Mutating a minibinder against a DUF2442 domain-containing protein

The target is a DUF2442 domain-containing protein, possibly just one domain of it: MASLLSCEFNMDTVCVELKFADGSIISIDCIAVENEVAKNMYQQSELDYLIYNDPIGYADLILNGNPEEYLKNVTDYSPLD

The starting binder is: DFSSRESLEELREFLNELLEIVEENAKDEEDEYIIRYIEMAINMVEKLLNGGNSERLRQYIGKRVPRILFLIAQKQQ

This is the structural model for those sequences.
């Protein structure tokens, strides 16, 4: 895959957009991802936190990781309870 | 349903008041997390007020208000 030039949350489309040196763009639909992987309000808010504070980490999780497992691990321990 | 400028301005004022309350009572990292989340919501509302016209963003922000309130309520337990 070509070098990543940018990874930013686009508020107008509600997507995390990855732009690469070869001109290609990957667009992650944040609404669709949330509906598919987040099971409760703790998990939903954790996704939102990643989108805003670490969009690269969000993209890596969605594209290369296991988001359901991640969300279970960070919210089942319940430091936010 | 934040479909009008007036309703968005009311939401902005509400979120700013909520932010002030949480900031005044902040004690730990969970409170800082909630503060950041409210700030995120305020930024989205300001985007809509400053000429944004995204129905997707309006729907997105509408779902965040109950989540903010949920997080605050759970913290108080």
């Amino acid at each position: 895959m070509a070098s990543l030039l940018s990874c930013e949350f686009n508020m107008d489309t509600v997507c995390v957009e990855l732009k690469f040196a070869d001109g290609s763009i990957i667009s992650i639909d944040c609404i669709a991802v949330e509906n598919e992987v987040a099971k409760n309000m703790y998990q939903q808010s954790e996704l939102d936190y990643l989108i805003y504070n670490d969009p690269i980490g969000y993209a890596d999780l969605i594209l290369n990781g296991n988001p359901e497992e991640y969300l279970k691990n960070v919210t089942d321990y319940s430091p936010l309870d | 349903d934040f479909s009008s400028r007036e309703s968005l301005e009311e939401l902005r004022e509400f979120l700013n008041e909520l932010l002030e309350i949480v900031e005044e009572n902040a004690k730990d990292e969970e409170d800082e997390y909630i503060i950041r989340y409210i700030e995120m919501a305020i930024n989205m509302v300001e985007k809509l007020l400053n000429g944004g016209n995204s129905e997707r963003l309006r729907q997105y922000i509408g779902k965040r208000v109950p989540r903010i309130l949920f997080l605050i309520a759970q913290k108080q337990q």

All structures and binding outcomes described here are predictions, and none has been measured.

The first design changes R to Q at position 67, in the binder's third helix, and is expected to reduce affinity. R67 forms salt bridges with target E34 and D48, lies against M41 and Q44, and hydrogen bonds to Q44. Neutral glutamine keeps the M41 contact and the hydrogen bond but loses the salt bridges, although binder K63 picks up E34. Binder F70 also loses touch with target Y42, so the cost may not come from charge alone. The starting binder remains the best design so far.

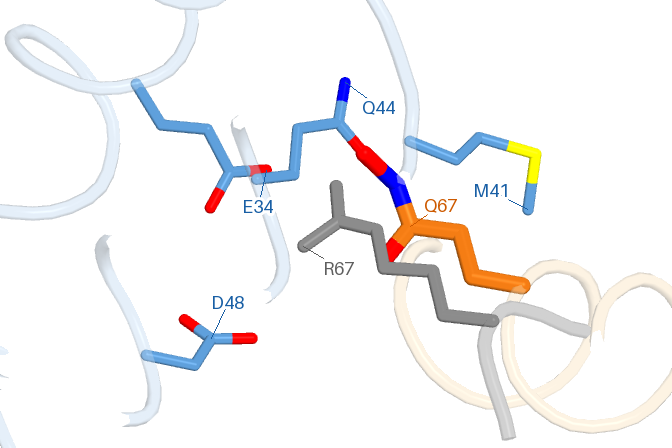
R to Q at position 67, with the old side chain in gray, the new one in orange and target E34, M41, Q44 and D48 in blue. These views use one predicted model apiece and draw its polar contacts as dashes; the description keeps to bonds found in a majority of the models.

Changing Q to M at position 74, farther along the same helix, leaves predicted affinity about the same. Glutamine rests against target Y42 and hydrogen bonds to it, while methionine keeps only the packing. That hydrogen bond seems to add little, as often happens when water can satisfy the same groups. The mutation is not kept.

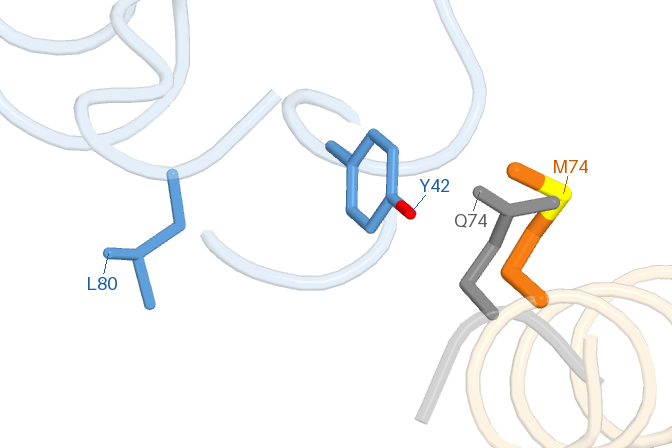
Q to M at position 74, with target Y42 and L80.

With Q to V at position 74, no real change in affinity is expected. The short, branched valine still reaches target Y42, and elsewhere binder R56 meets target I31 and binder R64 settles against target D48. Position 74 appears to accept quite different side chains beside the tyrosine ring. Glutamine stays.

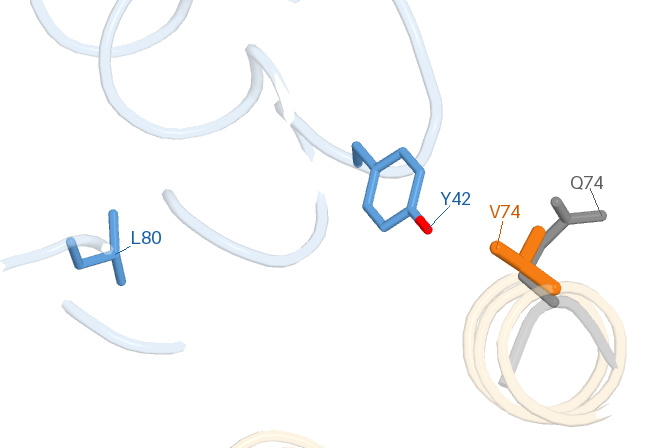
Q to V at position 74, beside target Y42 and L80.

The mutation L to N at position 71, also in the third helix, is expected to have little effect on affinity. Leucine touches target Y42 and S45, whereas the polar asparagine touches M41, and the whole binder shifts. Binder E30 and Y33 now reach target Y42, while Y33 leaves target Y49 and binder Y37 loses its hydrogen bond to target D48. These gains and losses may cancel, and leucine is retained.

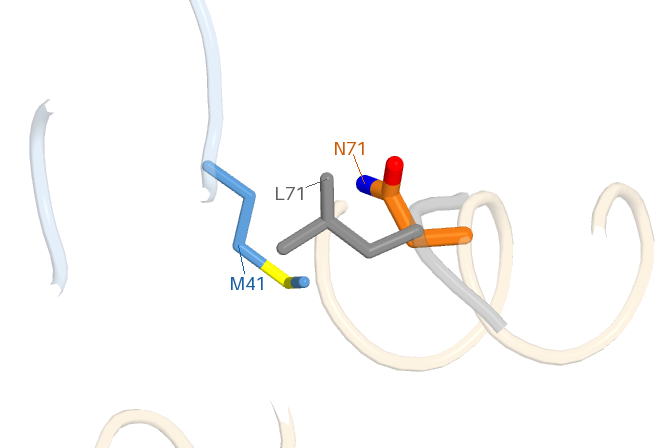
L to N at position 71, with target M41 and the old binder overlaid on the new pose.

In the binder loop before the third helix, S to A at position 54 gives much the same predicted affinity. Serine sits against target D12 and hydrogen bonds to its backbone. Alanine lacks the hydroxyl and makes no lasting contact with the target, which suggests that this link is dispensable. The best design so far is unchanged.

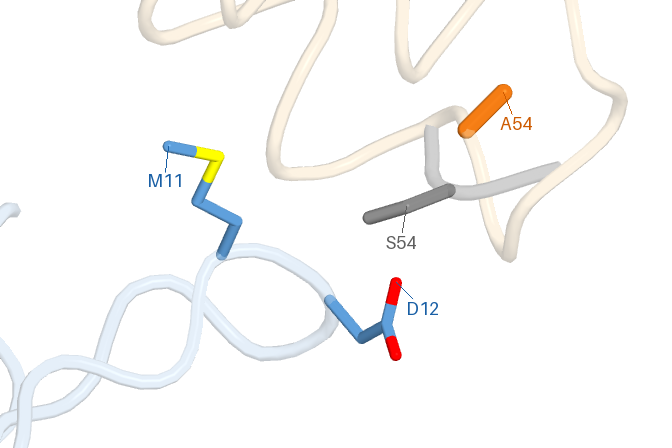
S to A at position 54, near target M11 and D12.

The next design changes Y to L at position 37, in the binder's second helix, and is expected to enhance affinity greatly. Tyrosine lies against target S45 and D48 and hydrogen bonds to D48. Leucine gives up that bond and fits against D48 and Y49 on the target helix. Around it, binder Y33 gains a hydrogen bond to target E46, and binder L57 and R64 close in on target V14 and D48, respectively. Binder R64 loses its salt bridge to target E34, and binder R67 its contact with target M41.

A plausible reading is that the smaller, nonpolar side chain lets the helices seat together better, and that this fit is worth more than the hydrogen bond. L37 is carried forward in the new best design so far.

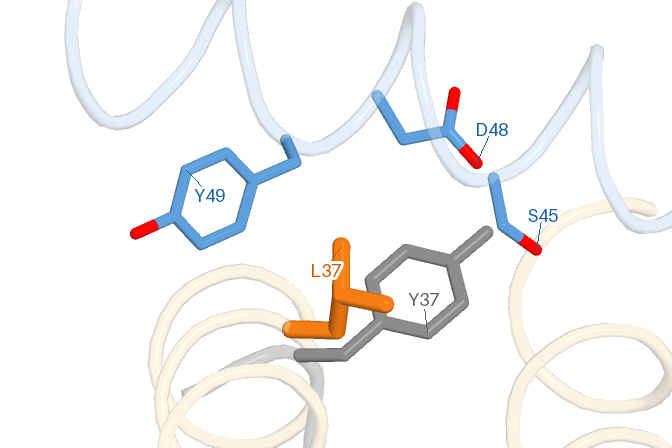
Y to L at position 37, with target S45, D48 and Y49.

On that background, K to Y at position 47 in the second helix is expected to enhance affinity. Lysine touches M11 in a target loop and forms a salt bridge with neighboring D12. Tyrosine lies across both residues and hydrogen bonds to D12. Its ring probably covers more of the loop while its hydroxyl still gives the aspartate a polar partner, and a new contact between binder Y60 and target F9 may also help. Y47 joins L37 in the best design so far.

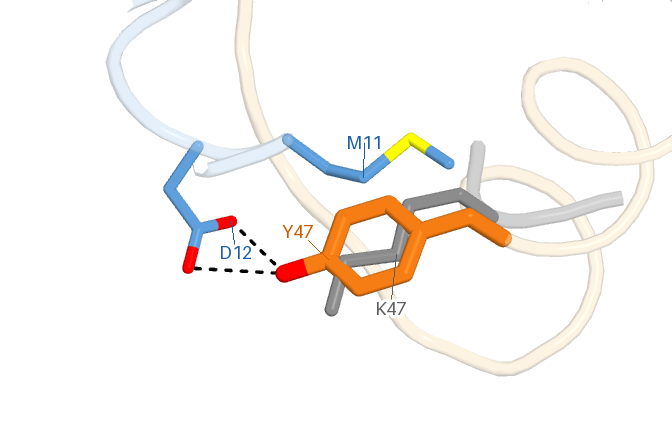
K to Y at position 47, with target M11 and D12.

Reduced affinity is expected from F to W at position 70, in the third helix. Both aromatic side chains rest on target M41 and Y42, so the contacts do not explain the loss. The larger tryptophan may simply fit less comfortably. Phenylalanine stays.

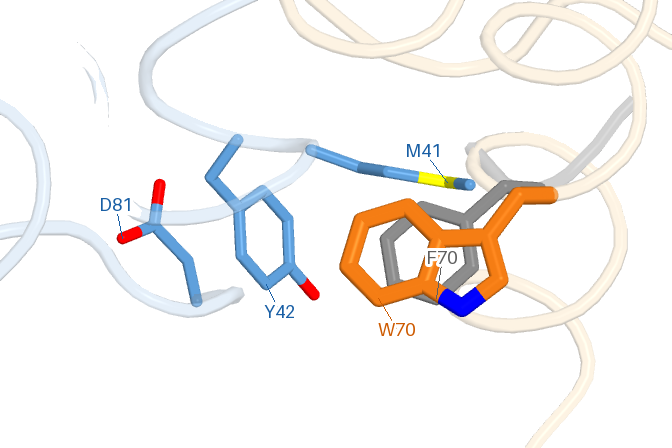
F to W at position 70, with target M41, Y42 and D81.

A design with R to H at position 67 is expected to bind about as well as the best design so far. Histidine lies against target M41 and Q44 but loses arginine's salt bridges to E34 and D48 and its hydrogen bond to Q44. Binder R64 regains its bridge to target E34, which may compensate in part.

Glutamine loses the same salt bridges and fares worse, so their loss alone does not decide the outcome. The difference could lie in the histidine ring or in the mutations adopted between the two designs. R67 is retained.

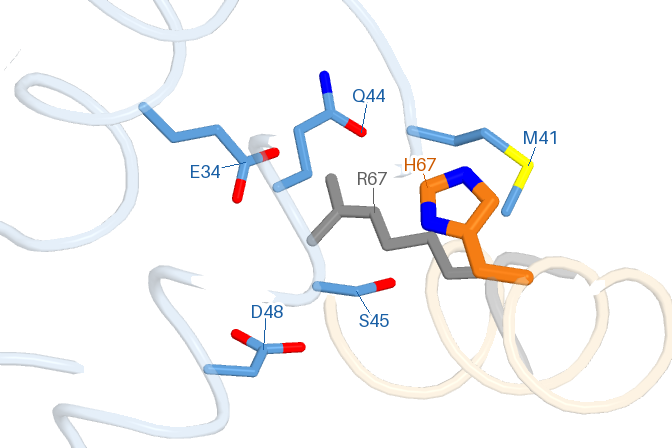
R to H at position 67, among target E34, M41, Q44, S45 and D48.

Predicted affinity holds steady with R to Q at position 36, in the second helix. Arginine leans on target Y49 and hydrogen bonds to N53. Glutamine loses that bond but touches both Y49 and Y52, so a positive charge seems unnecessary here. The mutation is set aside.

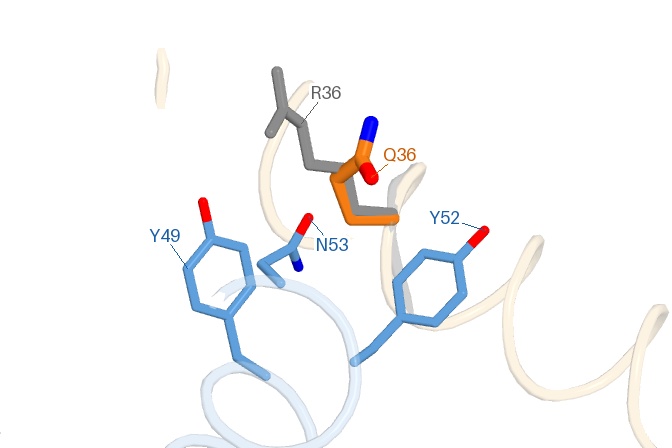
Q in place of R at position 36, with target Y49, Y52 and N53.

Changing Y to M at position 47 is expected to reduce affinity sharply. The binder can no longer be placed reliably on the target, so methionine's contacts are unknown. Lysine and tyrosine both offer target D12 a polar partner while touching M11, and methionine can neither donate a side-chain hydrogen bond nor form a salt bridge. That difference fits all three residues, though it remains an inference. Y47 stays.

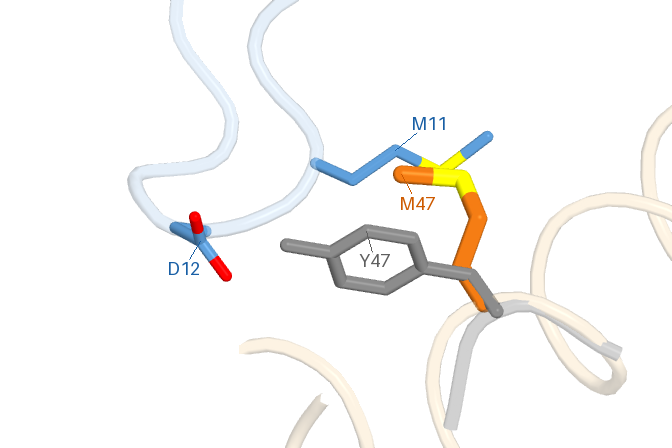
Y to M at position 47, with the variant overlaid on the earlier design's pose beside target M11 and D12.

The mutation N to K at position 43, in the second helix, is expected to enhance affinity. Asparagine hydrogen bonds to target Y52, whereas lysine lies against it, and binder R64 gains a hydrogen bond to the backbone of target D48. The long hydrocarbon stem of lysine may suit the aromatic ring better than a short amide does, and its charge may be welcome on an acidic target. K43 is carried forward with L37 and Y47.

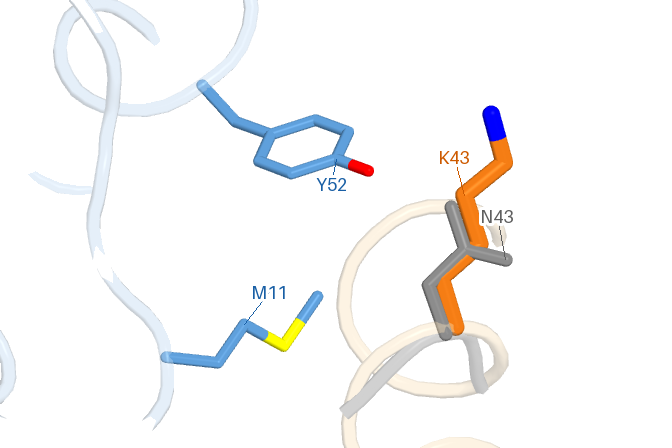
N to K at position 43, with target M11 and Y52.

Near the binder's amino terminus, S to K at position 3 makes no appreciable difference to predicted affinity. Neither side chain has a persistent contact with the target from this loop. Positive charge added away from the interface seems to bring nothing, and serine is kept.

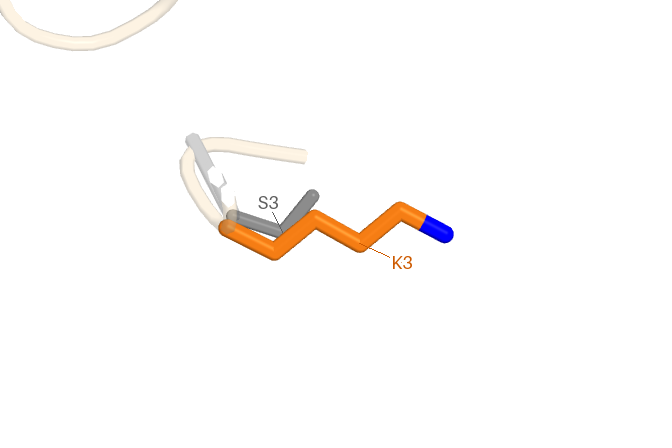
S to K at position 3, with no target residue close enough to be drawn.

For L to Y at position 57, in the third helix, a large reduction in affinity is expected. Leucine nestles against the nonpolar target residues M11 and V14. The tyrosine design has no trustworthy modelled complex, so the cause is uncertain, but a long, rigid ring with a polar tip may not fit the space that leucine fills. L57 stays.

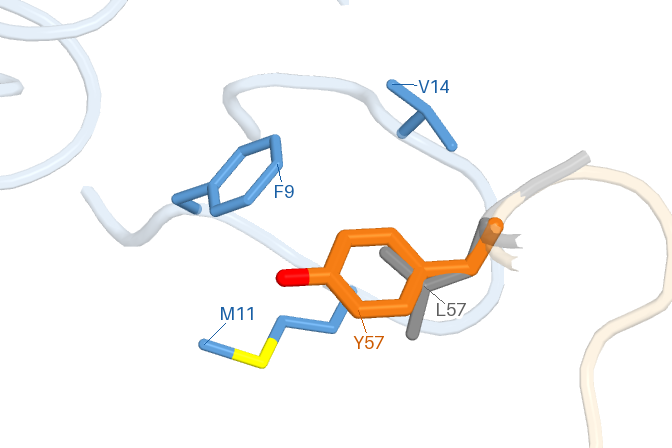
L to Y at position 57, with target F9, M11 and V14.

Changing R to S at position 36 is expected to leave affinity roughly where it is. Despite its size, serine still touches target Y49 and hydrogen bonds to N53, as arginine does, while binder Y33 loses its bond to the side chain of target E46. Together with the glutamine design, this suggests that neither length nor charge matters much at position 36. Arginine remains.

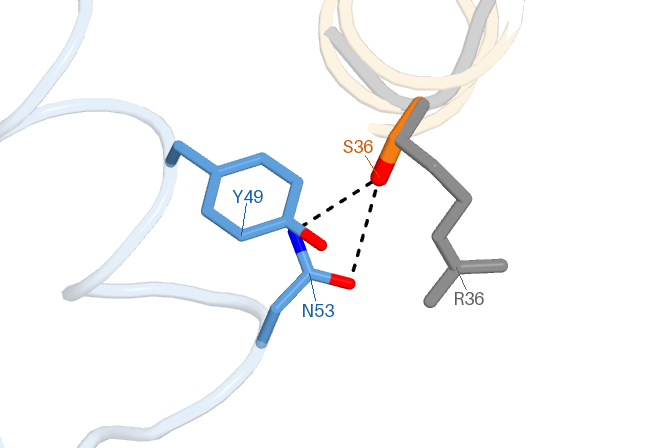
R to S at position 36, with target Y49 and N53.

The design with D to S at position 1 matches the best design so far in predicted affinity, more or less. Neither residue engages the target steadily from the tip of the chain, which probably explains why removing the negative charge matters so little. The mutation is not adopted.

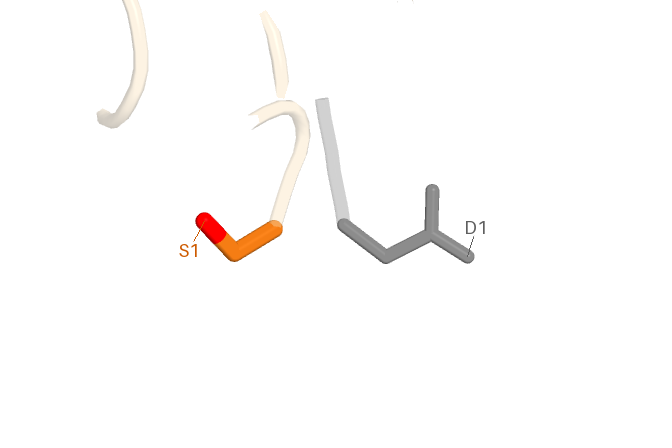
D to S at position 1, where no target residue is near enough to show.

In the second helix, Y to L at position 33 is expected to reduce affinity. Tyrosine hydrogen bonds to the backbone of target S45 and E46 and to the E46 side chain, and it rests against Y49. Leucine keeps only the Y49 contact. Since the bond to the E46 side chain disappears without cost in the S36 design, the backbone bonds or the ring itself are the likelier source of tyrosine's advantage. Y33 is kept.

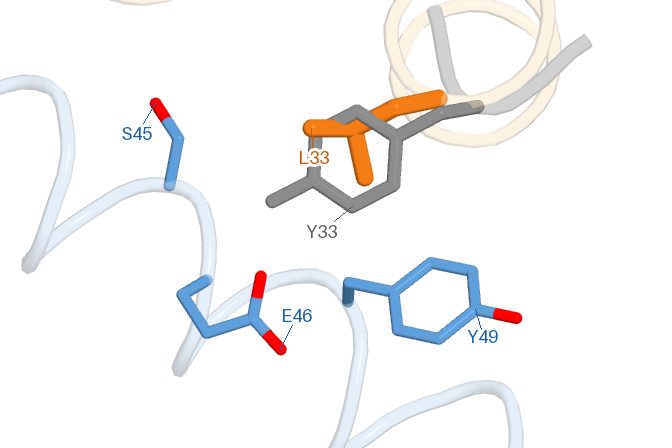
Y to L at position 33, with target S45, E46 and Y49.

Little change in affinity is expected from M to F at position 44, in the second helix. Methionine contacts target F9 and M11, and phenylalanine keeps both while also reaching Y52. Either nonpolar side chain appears to serve this patch, and the added contact brings no clear benefit. Methionine stays.

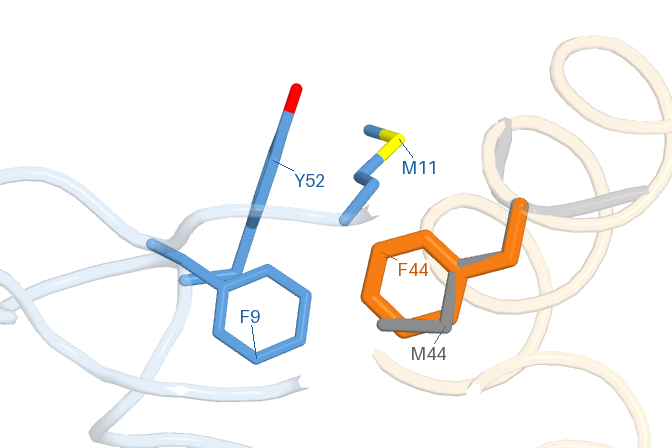
M to F at position 44, with target F9, M11 and Y52.

The best design overall combines Y to L at position 37, N to K at position 43 and K to Y at position 47. It is expected to bind far more strongly than the starting binder, and its interface is predicted with confidence.

Its sequence is: DFSSRESLEELREFLNELLEIVEENAKDEEDEYIIRLIEMAIKMVEYLLNGGNSERLRQYIGKRVPRILFLIAQKQQ

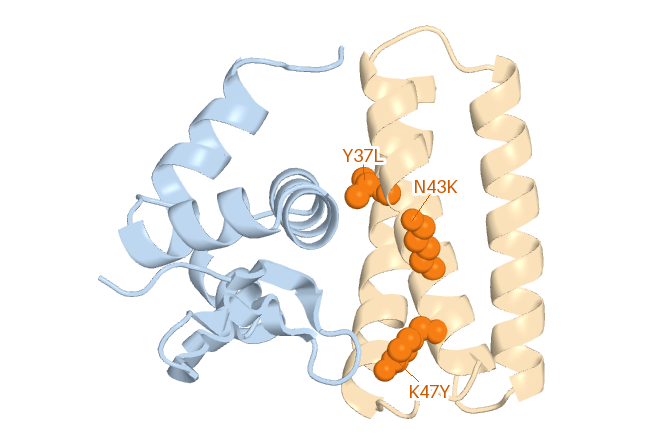
The whole final complex, with the target in pale blue, the binder in pale orange and the side chains that differ from the start as orange spheres.

Against this target, the predictions favor a binder whose second and third helices cover both the helical stretch from target M41 to N53 and the patch around target F9, M11, D12 and V14. Along the target helix, they favor a compact, nonpolar leucine at binder position 37 against D48 and Y49, a tyrosine at 33 that can hydrogen bond to the backbone of S45 and E46, and a lysine at 43 lying against Y52. At the patch, they favor leucine at 57, a nonpolar residue at 44, and a side chain at 47 that both covers M11 and gives D12 a polar partner, with tyrosine the best of those tried. Binder K63, R64 and R67 supply positive charge opposite target E34 and D48, although histidine is tolerated at 67.

The predictions argue most strongly against methionine at binder position 47 and tyrosine at 57, and against keeping tyrosine at 37. They also disfavor leucine at 33, tryptophan in place of phenylalanine at 70 and, at least in the starting binder, glutamine at 67. Positions 1, 3, 36, 54, 71 and 74 accept the mutations tried with little predicted gain or loss.